The target was a DUF159 family protein from Ralstonia.

Target sequence: MSGDTGVNPVPVDAIYEPCYESGRNVRHKIWIKGQTEFGIAGIWHTWTSPEGGPPRYAFAMLTLNADDHAIFKRMHKPTNPDGSPKEKRGVVMLARDKWDAWLSCRDPEVARIFLSLYPAELMDAEPAPANPKSGQPRTPPPASGDLF

Starting minibinder: MRTKTIRVRRRLDDDDDSEDIRAAYRKAAQEAFERALALGGTNPHAFLRGTPDEVEVTVRFDVPDDD

In silico complex, binder last:
Amino acid sequence: MSGDTGVNPVPVDAIYEPCYESGRNVRHKIWIKGQTEFGIAGIWHTWTSPEGGPPRYAFAMLTLNADDHAIFKRMHKPTNPDGSPKEKRGVVMLARDKWDAWLSCRDPEVARIFLSLYPAELMDAEPAPANPKSGQPRTPPPASGDLF
Amino acid sequence: MRTKTIRVRRRLDDDDDSEDIRAAYRKAAQEAFERALALGGTNPHAFLRGTPDEVEVTVRFDVPDDD
């Protein structure tokens, strides 16, 4: 049984989080000011089952406590299903100047110790309402290309 | 070598919370990467996109040129 594990920034243009400040979910778009693309710190693992078969893959986004983060603390439901207060979590966002540092870490546990949530004052968040045509078929996009 | 892409999308329910959104990304990434690996793909790279009601994982990878 063999497998590989690694870390990488996963490129993304924005993240969307639920926000219940109004009493109902209004998703919010969140991004880094001045960047059309940024990274999410991720840990990946691949392996082949002992029984054989096709290769398997697992991925996890790194999150940190966000109870004091001015943007992420506003997100999520306010309580767990049992009524207890819900811990706020934020994904670790990596601006381009941090990608090399993340890629240089060989041990994800060490990398996790040194990461923090991106400073809220350098981020933007805005309401992003659901698609007004929810439930309708989407028109295919023009014959335009691949990403990247 | 030829570049190929696999794109996987998963719809979100209005009641999904942040961990459900992350789980949706995780599941989409797992599907896209496993399909790329099953095709003999090398150097896979993911790109994530989202909208208020959908997550998307795009995986680019290389396959041997047999032509």
């Amino acid at each position: 049984m063999s497998g590989d594990t690694g870390v990488n920034p996963v490129p993304v243009d924005a993240i969307y989080e639920p926000c219940y400040e109004s009493g109902r979910n209004v998703r919010h778009k969140i991004w880094i000011k001045g960047q059309t693309e940024f990274g999410i710190a991720g840990i990946w693992h691949t392996w082949t089952s002992p029984e054989g078969g096709p290769p398997r893959y697992a991925f996890a986004m790194l999150t940190l406590n966000a109870d004091d983060h001015a943007i992420f603390k506003r997100m999520h439901k306010p309580t767990n299903p049992d009524g207890s207060p819900k811990e706020k979590r934020g994904v670790v966002m990596l601006a381009r100047d941090k990608w090399d540092a993340w890629l240089s870490c060989r041990d994800p546990e060490v990398a996790r110790i040194f990461l923090s949530l991106y400073p809220a004052e350098l981020m933007d968040a805005e309401p992003a309402p659901a698609n007004p045509k929810s439930g309708q078929p989407r028109t295919p996009p023009p014959a335009s290309g691949d990403l990247f | 070598m030829r570049t190929k892409t696999i794109r996987v999308r998963r719809r979100l329910d209005d009641d999904d919370d942040s961990e459900d959104i992350r789980a949706a990304y995780r599941k989409a990434a797992q599907e896209a990467f496993e399909r790329a690996l099953a095709l003999g793909g090398t150097n896979p790279h993911a790109f994530l996109r989202g909208t208020p009601d959908e997550v998307e994982v795009t995986v680019r990878f290389d396959v041997p040129d047999d032509d």

All structures and changes in binding described here were computed by a model, not observed in experiments.

The first mutant changed the binder's S to Q at position 18, F to M at 47 and R to L at 49. S18 had hydrogen-bonded to the target's E17 and H76, F47 had rested on its P11, and R49 had grazed its D13. By the model, this was far less likely to bind than the starting design, which remained the baseline. No reliable pose emerged, though the longer glutamine may have crowded H76.

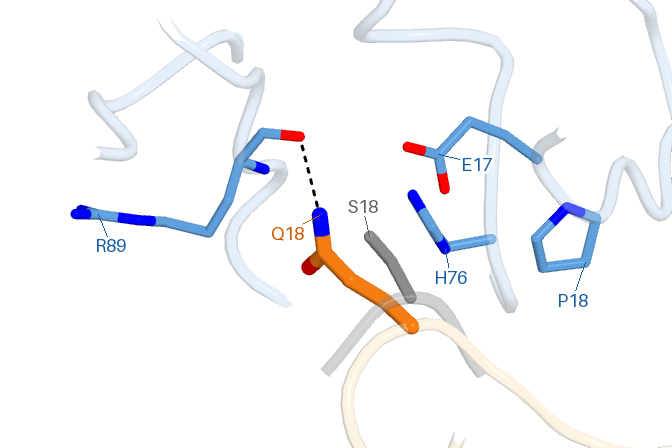
S to Q at position 18 near target E17, P18 and H76, with the old side chain gray, the new orange and target residues blue. Dashes in these pictures mark polar contacts in a single prediction; the text counts only contacts that most of the models share.

Next came R to G at position 11, E to R at 19 and A to L at 46. R11 and A46 had only brushed the target, while E19 had formed a salt bridge with its K86. Binding became far less likely in the model, which could not place the binder confidently. Arginine would plausibly repel K86.

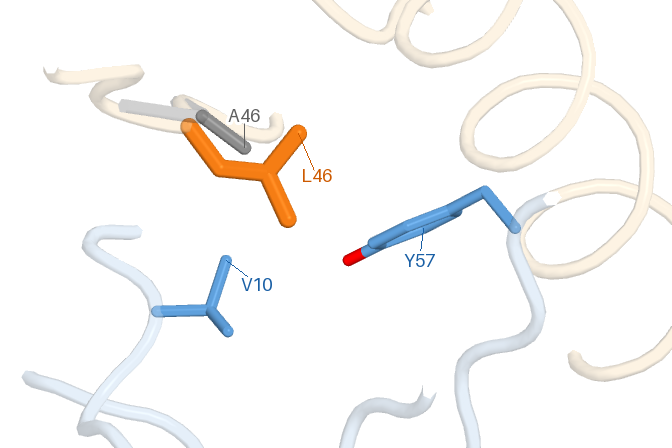
A to L at position 46, overlaid on the baseline pose, with target V10 and Y57.

The third mutant combined L to M at position 12, which had skimmed target R27, S to D at 18, beside target E17 and H76, and E to K at 56, which had no steady contact. The model judged it less likely to bind. M12 packed on R27, but the pose shifted and D18 kept none of the serine's contacts, perhaps because the acidic E17 repelled it.

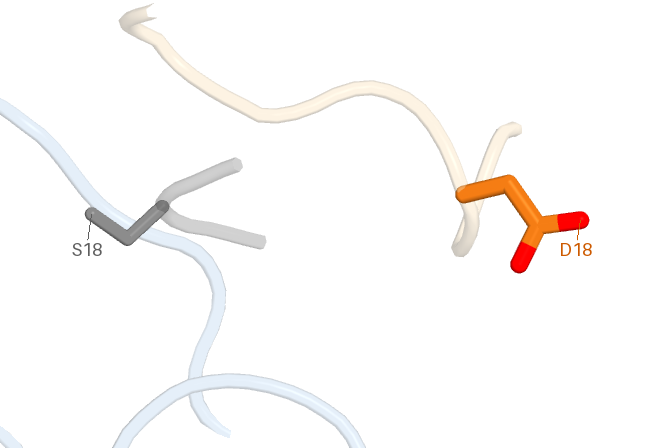
S to D at position 18, with the old binder overlaid on the new pose.

Another mutant carried R to A at position 26, F to R at 47 and E to D at 56. R26 had packed on target F59 and F47 on target P11, while E56 had no lasting partner. It was more likely to bind, by the model, and all three mutations entered the baseline. A26 only grazed F59, but R47 kept the P11 contact and added a salt bridge to target E37. Arginine's long stem and charged tip can do both jobs, a likely though not isolated source of the gain.

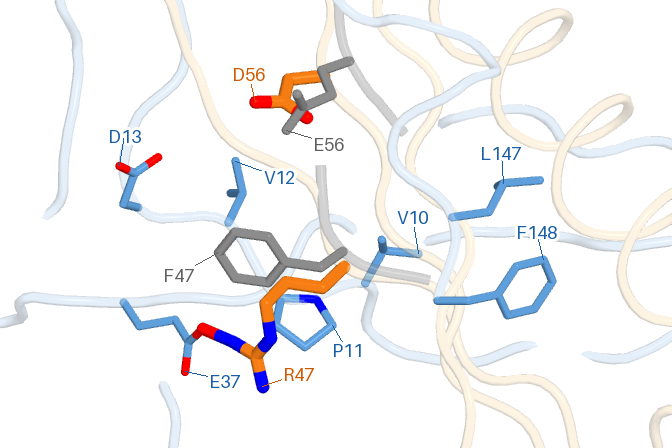
F to R at position 47 and E to D at 56, with target residues including P11 and E37.

Three neighbors then changed together: D to S at position 17, S to W at 18 and E to K at 19. D17 and S18 had lain against target H76, and D17 and E19 had both paired with target K86. The model found binding far less likely and gave no dependable pose. Both acids facing K86 were gone, and tryptophan was probably too bulky.

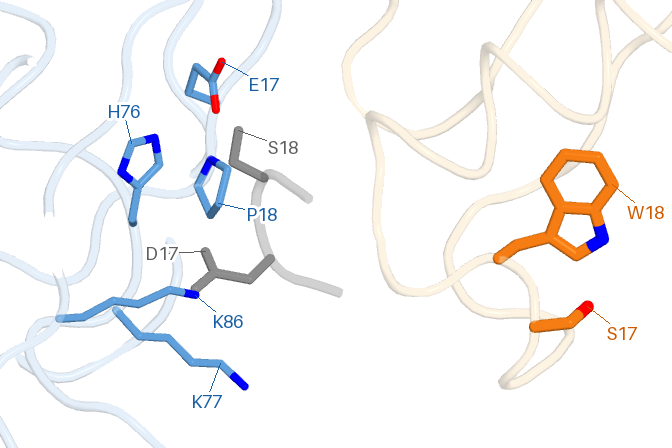
S to W at position 18 and D to S at 17, overlaid on the baseline pose, with target H76, K77 and K86.

The sixth mutant made D to M at position 14, R to L at 22 and G to D at 50. The backbone of D14 had bonded to target N25 and R27, and that of G50 to target D13, while R22 had lain across target M61 and T63. Its modelled chance of binding fell steeply. In a shifted pose, D50 reached target Y16, L22 lost T63, and binder D17 let go of target K77. Gains in one place seemed to cost contacts in another.

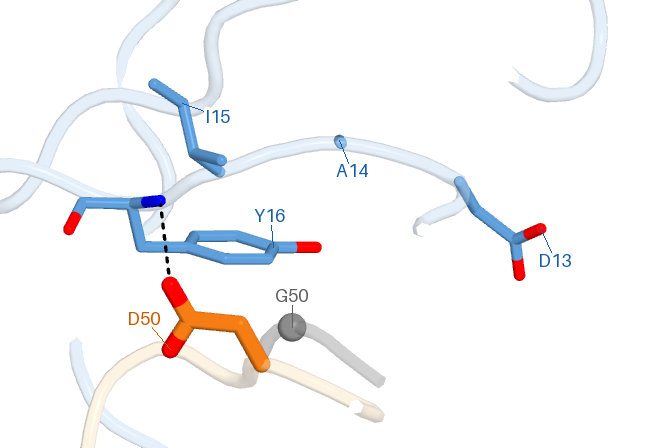
G to D at position 50, with target D13, A14, I15 and Y16.

K to Y at position 4, D to N at 17 and D to I at 53 followed. The old residues had touched target F148, the H76, K77 and K86 patch, and A130, respectively. This mutant was far less likely to bind, by the model, and had no trustworthy pose. Asparagine keeps aspartate's shape without its charge, so the K86 salt bridge may have mattered.

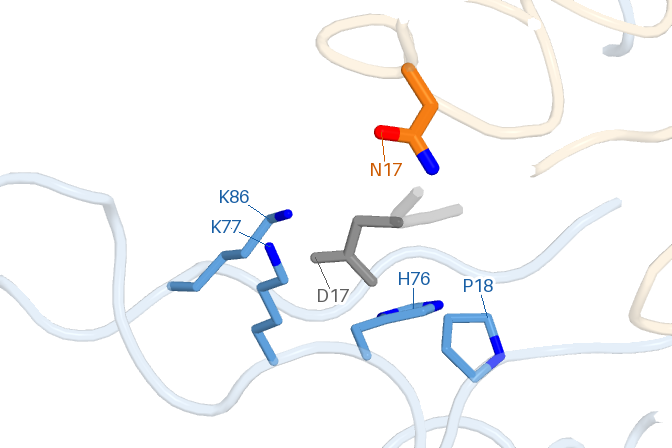
D to N at position 17, overlaid on the baseline pose, with target H76, K77 and K86.

The eighth mutant had D to W at position 15, R to Y at 22 and P to Y at 44. D15 had paired with target K77, R22 had covered target M61 and T63, and P44 had no stable contact. The model made it a far less likely binder, with an uncertain pose. Losing another acid facing a lysine was one possible cause.

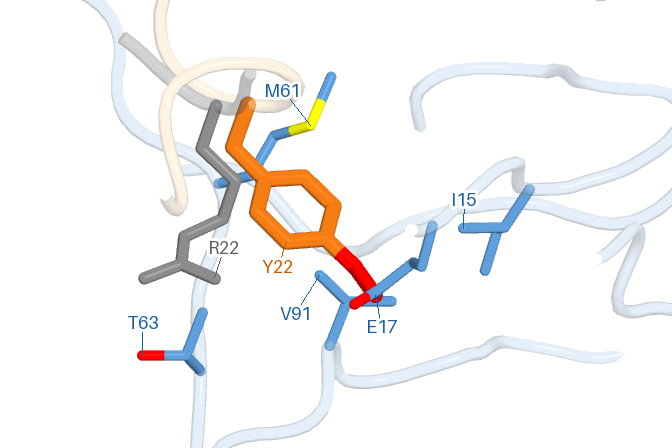
R to Y at position 22, with target E17, M61, T63 and V91.

R to Y at position 22 was then combined with L to V at 12 and R to P at 35, replacing residues that had just reached target R27 and L147. Binding was predicted to be far less likely. Y22 packed on target E17, M61 and V91, but binder S18 lost its hold on E17 and H76. The ring may have displaced its neighbors, and proline probably strained the helix.

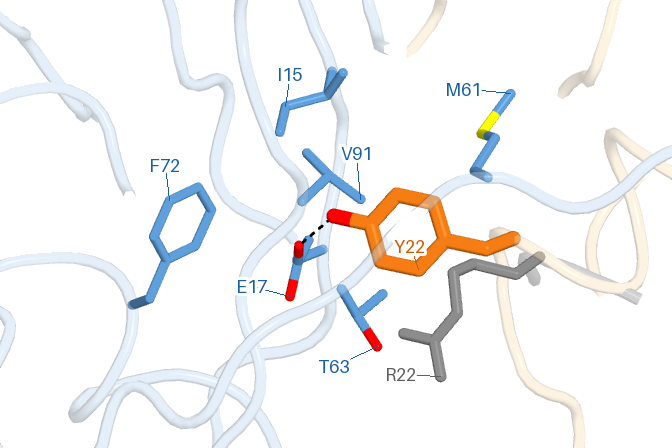
R to Y at position 22, with target I15, E17, M61 and V91.

The tenth mutant introduced I to L at position 6, S to N at 18 and A to W at 46. I6 had packed on target F148, S18 had held E17 and H76, and A46 had brushed V10 and P11. By the model, the odds of binding dropped sharply. W46 packed on target V10, W44 and F59, but the pose moved and binder D14 and D15 lost backbone hydrogen bonds. Added bulk may have levered the binder out of place.

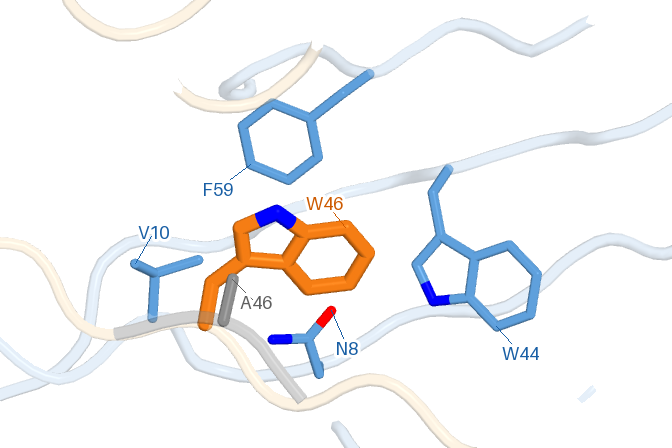
A to W at position 46, with target V10, W44 and F59.

Then came R to F at position 47, G to V at 50 and P to N at 52. R47 had engaged target P11 and E37, G50 had bonded to target D13, and P52 had nestled against target Y16, P129 and A130. The model rated this less likely to bind. V50 reached Y16 in a shifted pose, but the E37 salt bridge and the proline's packing vanished, either of which could explain the decline.

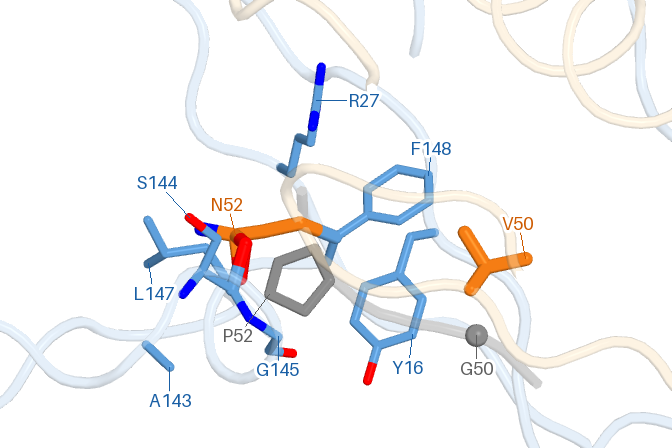
P to N at position 52 and G to V at 50, with target residues including Y16 and R27.

The twelfth mutant brought L to M at position 37, G to A at 41 and R to K at 49. L37 had rested on target P55, G41 had no steady partner, and R49 had glanced off target V12 and D13. Binding was more likely, by the model, and this became the baseline. Neither M37 nor A41 held the target, but K49 formed a salt bridge with its D13, and binder A29 settled on F59. The new charge pair probably helped.

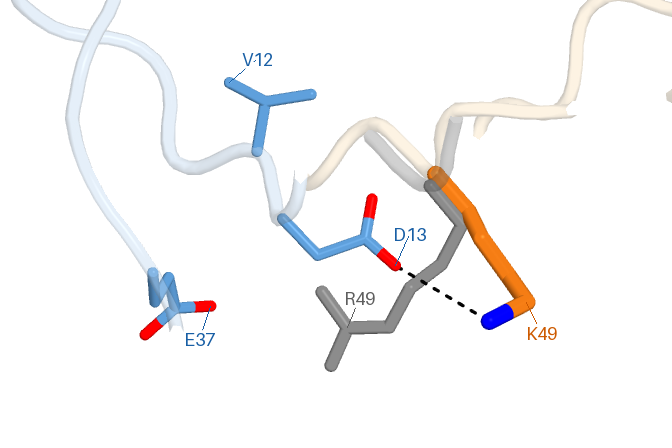
R to K at position 49, with target V12, D13 and E37.

R to H at position 9, D to I at 17 and E to W at 19 came next. R9 had no regular contact, whereas both acids had paired with target K86. The model considered binding far less likely and found no convincing pose. Hydrophobic side chains would have left that lysine without its partners.

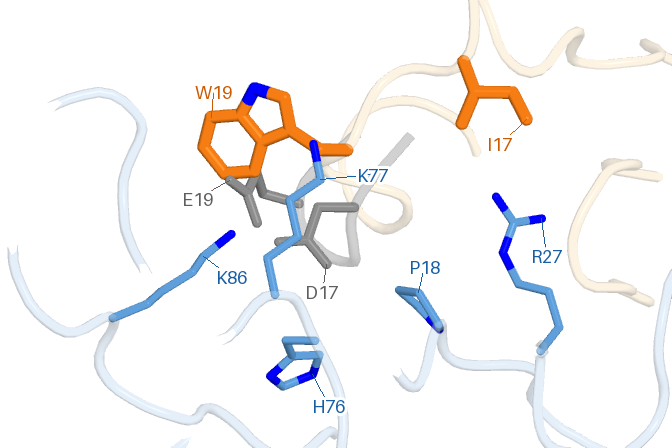
D to I at position 17 and E to W at 19, overlaid on the baseline pose, with target H76, K77 and K86.

A double mutant changed A to N at position 46, which had packed on target W44, and R to V at 47, which had spanned target P11 and E37. It was less likely to bind, by the model. N46 made only glancing contacts, and V47 kept P11 but lost E37, again suggesting that the charge at 47 counted.

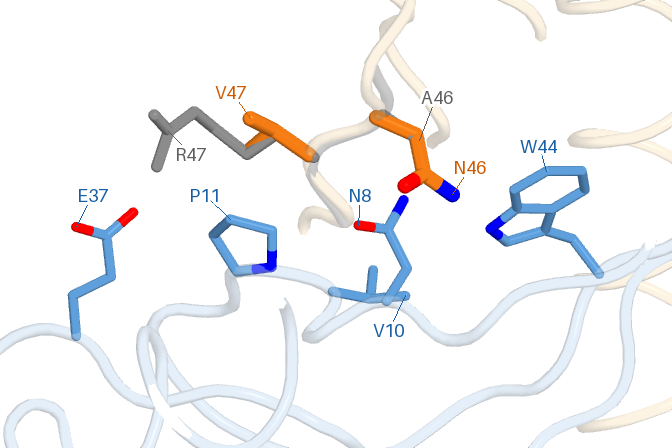
A to N at position 46 and R to V at 47, with target P11, E37 and W44.

Another paired R to Y at position 22, over target M61 and T63, with F to K at 33, against target W44 and Y57. The predicted likelihood of binding fell a long way. Y22 spread onto target I15, E17 and V91, but K33 lost W44, and binder D15 parted from target K77. As before, the tyrosine's extra packing seemed to come at the acidic loop's expense.

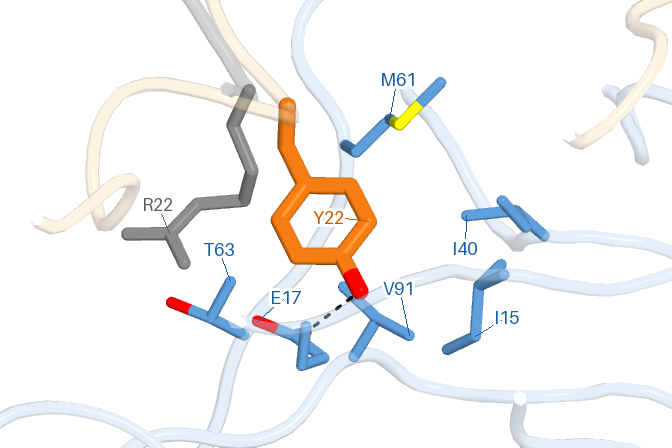
R to Y at position 22, with target I15, E17, M61 and V91.

The sixteenth mutant made S to G at position 18, which had bonded to target E17 and packed on H76, and D to Q at 67, which had no steady contact. The model found it more likely to bind, and both mutations were kept. G18 only skimmed the target and Q67 stayed free, so the contacts did not explain the gain. Since every larger replacement at 18 had appeared in a poorer mutant, space there may have been tight.

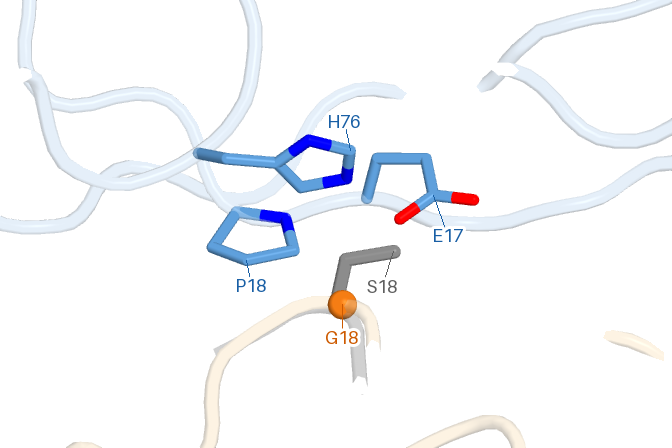
S to G at position 18, with target E17, P18 and H76.

This was the best design overall, with a confidently modelled interface, and by the model it was far more likely to bind than the start.

Final sequence: MRTKTIRVRRRLDDDDDGEDIRAAYAKAAQEAFERAMALGATNPHARLKGTPDEVDVTVRFDVPDDQ

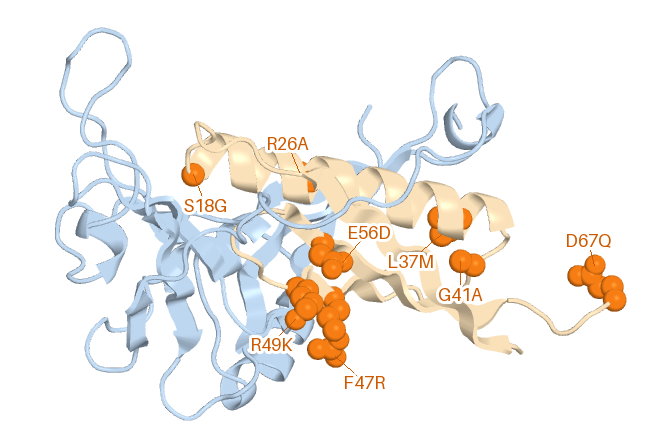
The final complex, with the target pale blue, the binder pale orange and side chains that differ from the start as orange spheres.

For this target, the predictions favored matched charges: binder acids at 15, 17 and 19 facing target K77 and K86, another at 34 facing R56, and R47 and K49 opposite target E37 and D13. Along the helix, they favored keeping R22 and Y25 on target M61, A29 on F59 and F33 on Y57, with a minimal side chain at 18. Binder L48 supplied hydrophobic packing on target V10 and V12 and a backbone pairing with P11, while G50 and P52 held the following loop against the target.

Although mutations were never tested singly, the predictions argued against removing the acids at 15, 17 and 19, enlarging 18, 46 or 50, replacing R22 with tyrosine or leucine, and losing the charge at 47. Extra packing tended to go with a poorer prediction when it disturbed the acidic loop.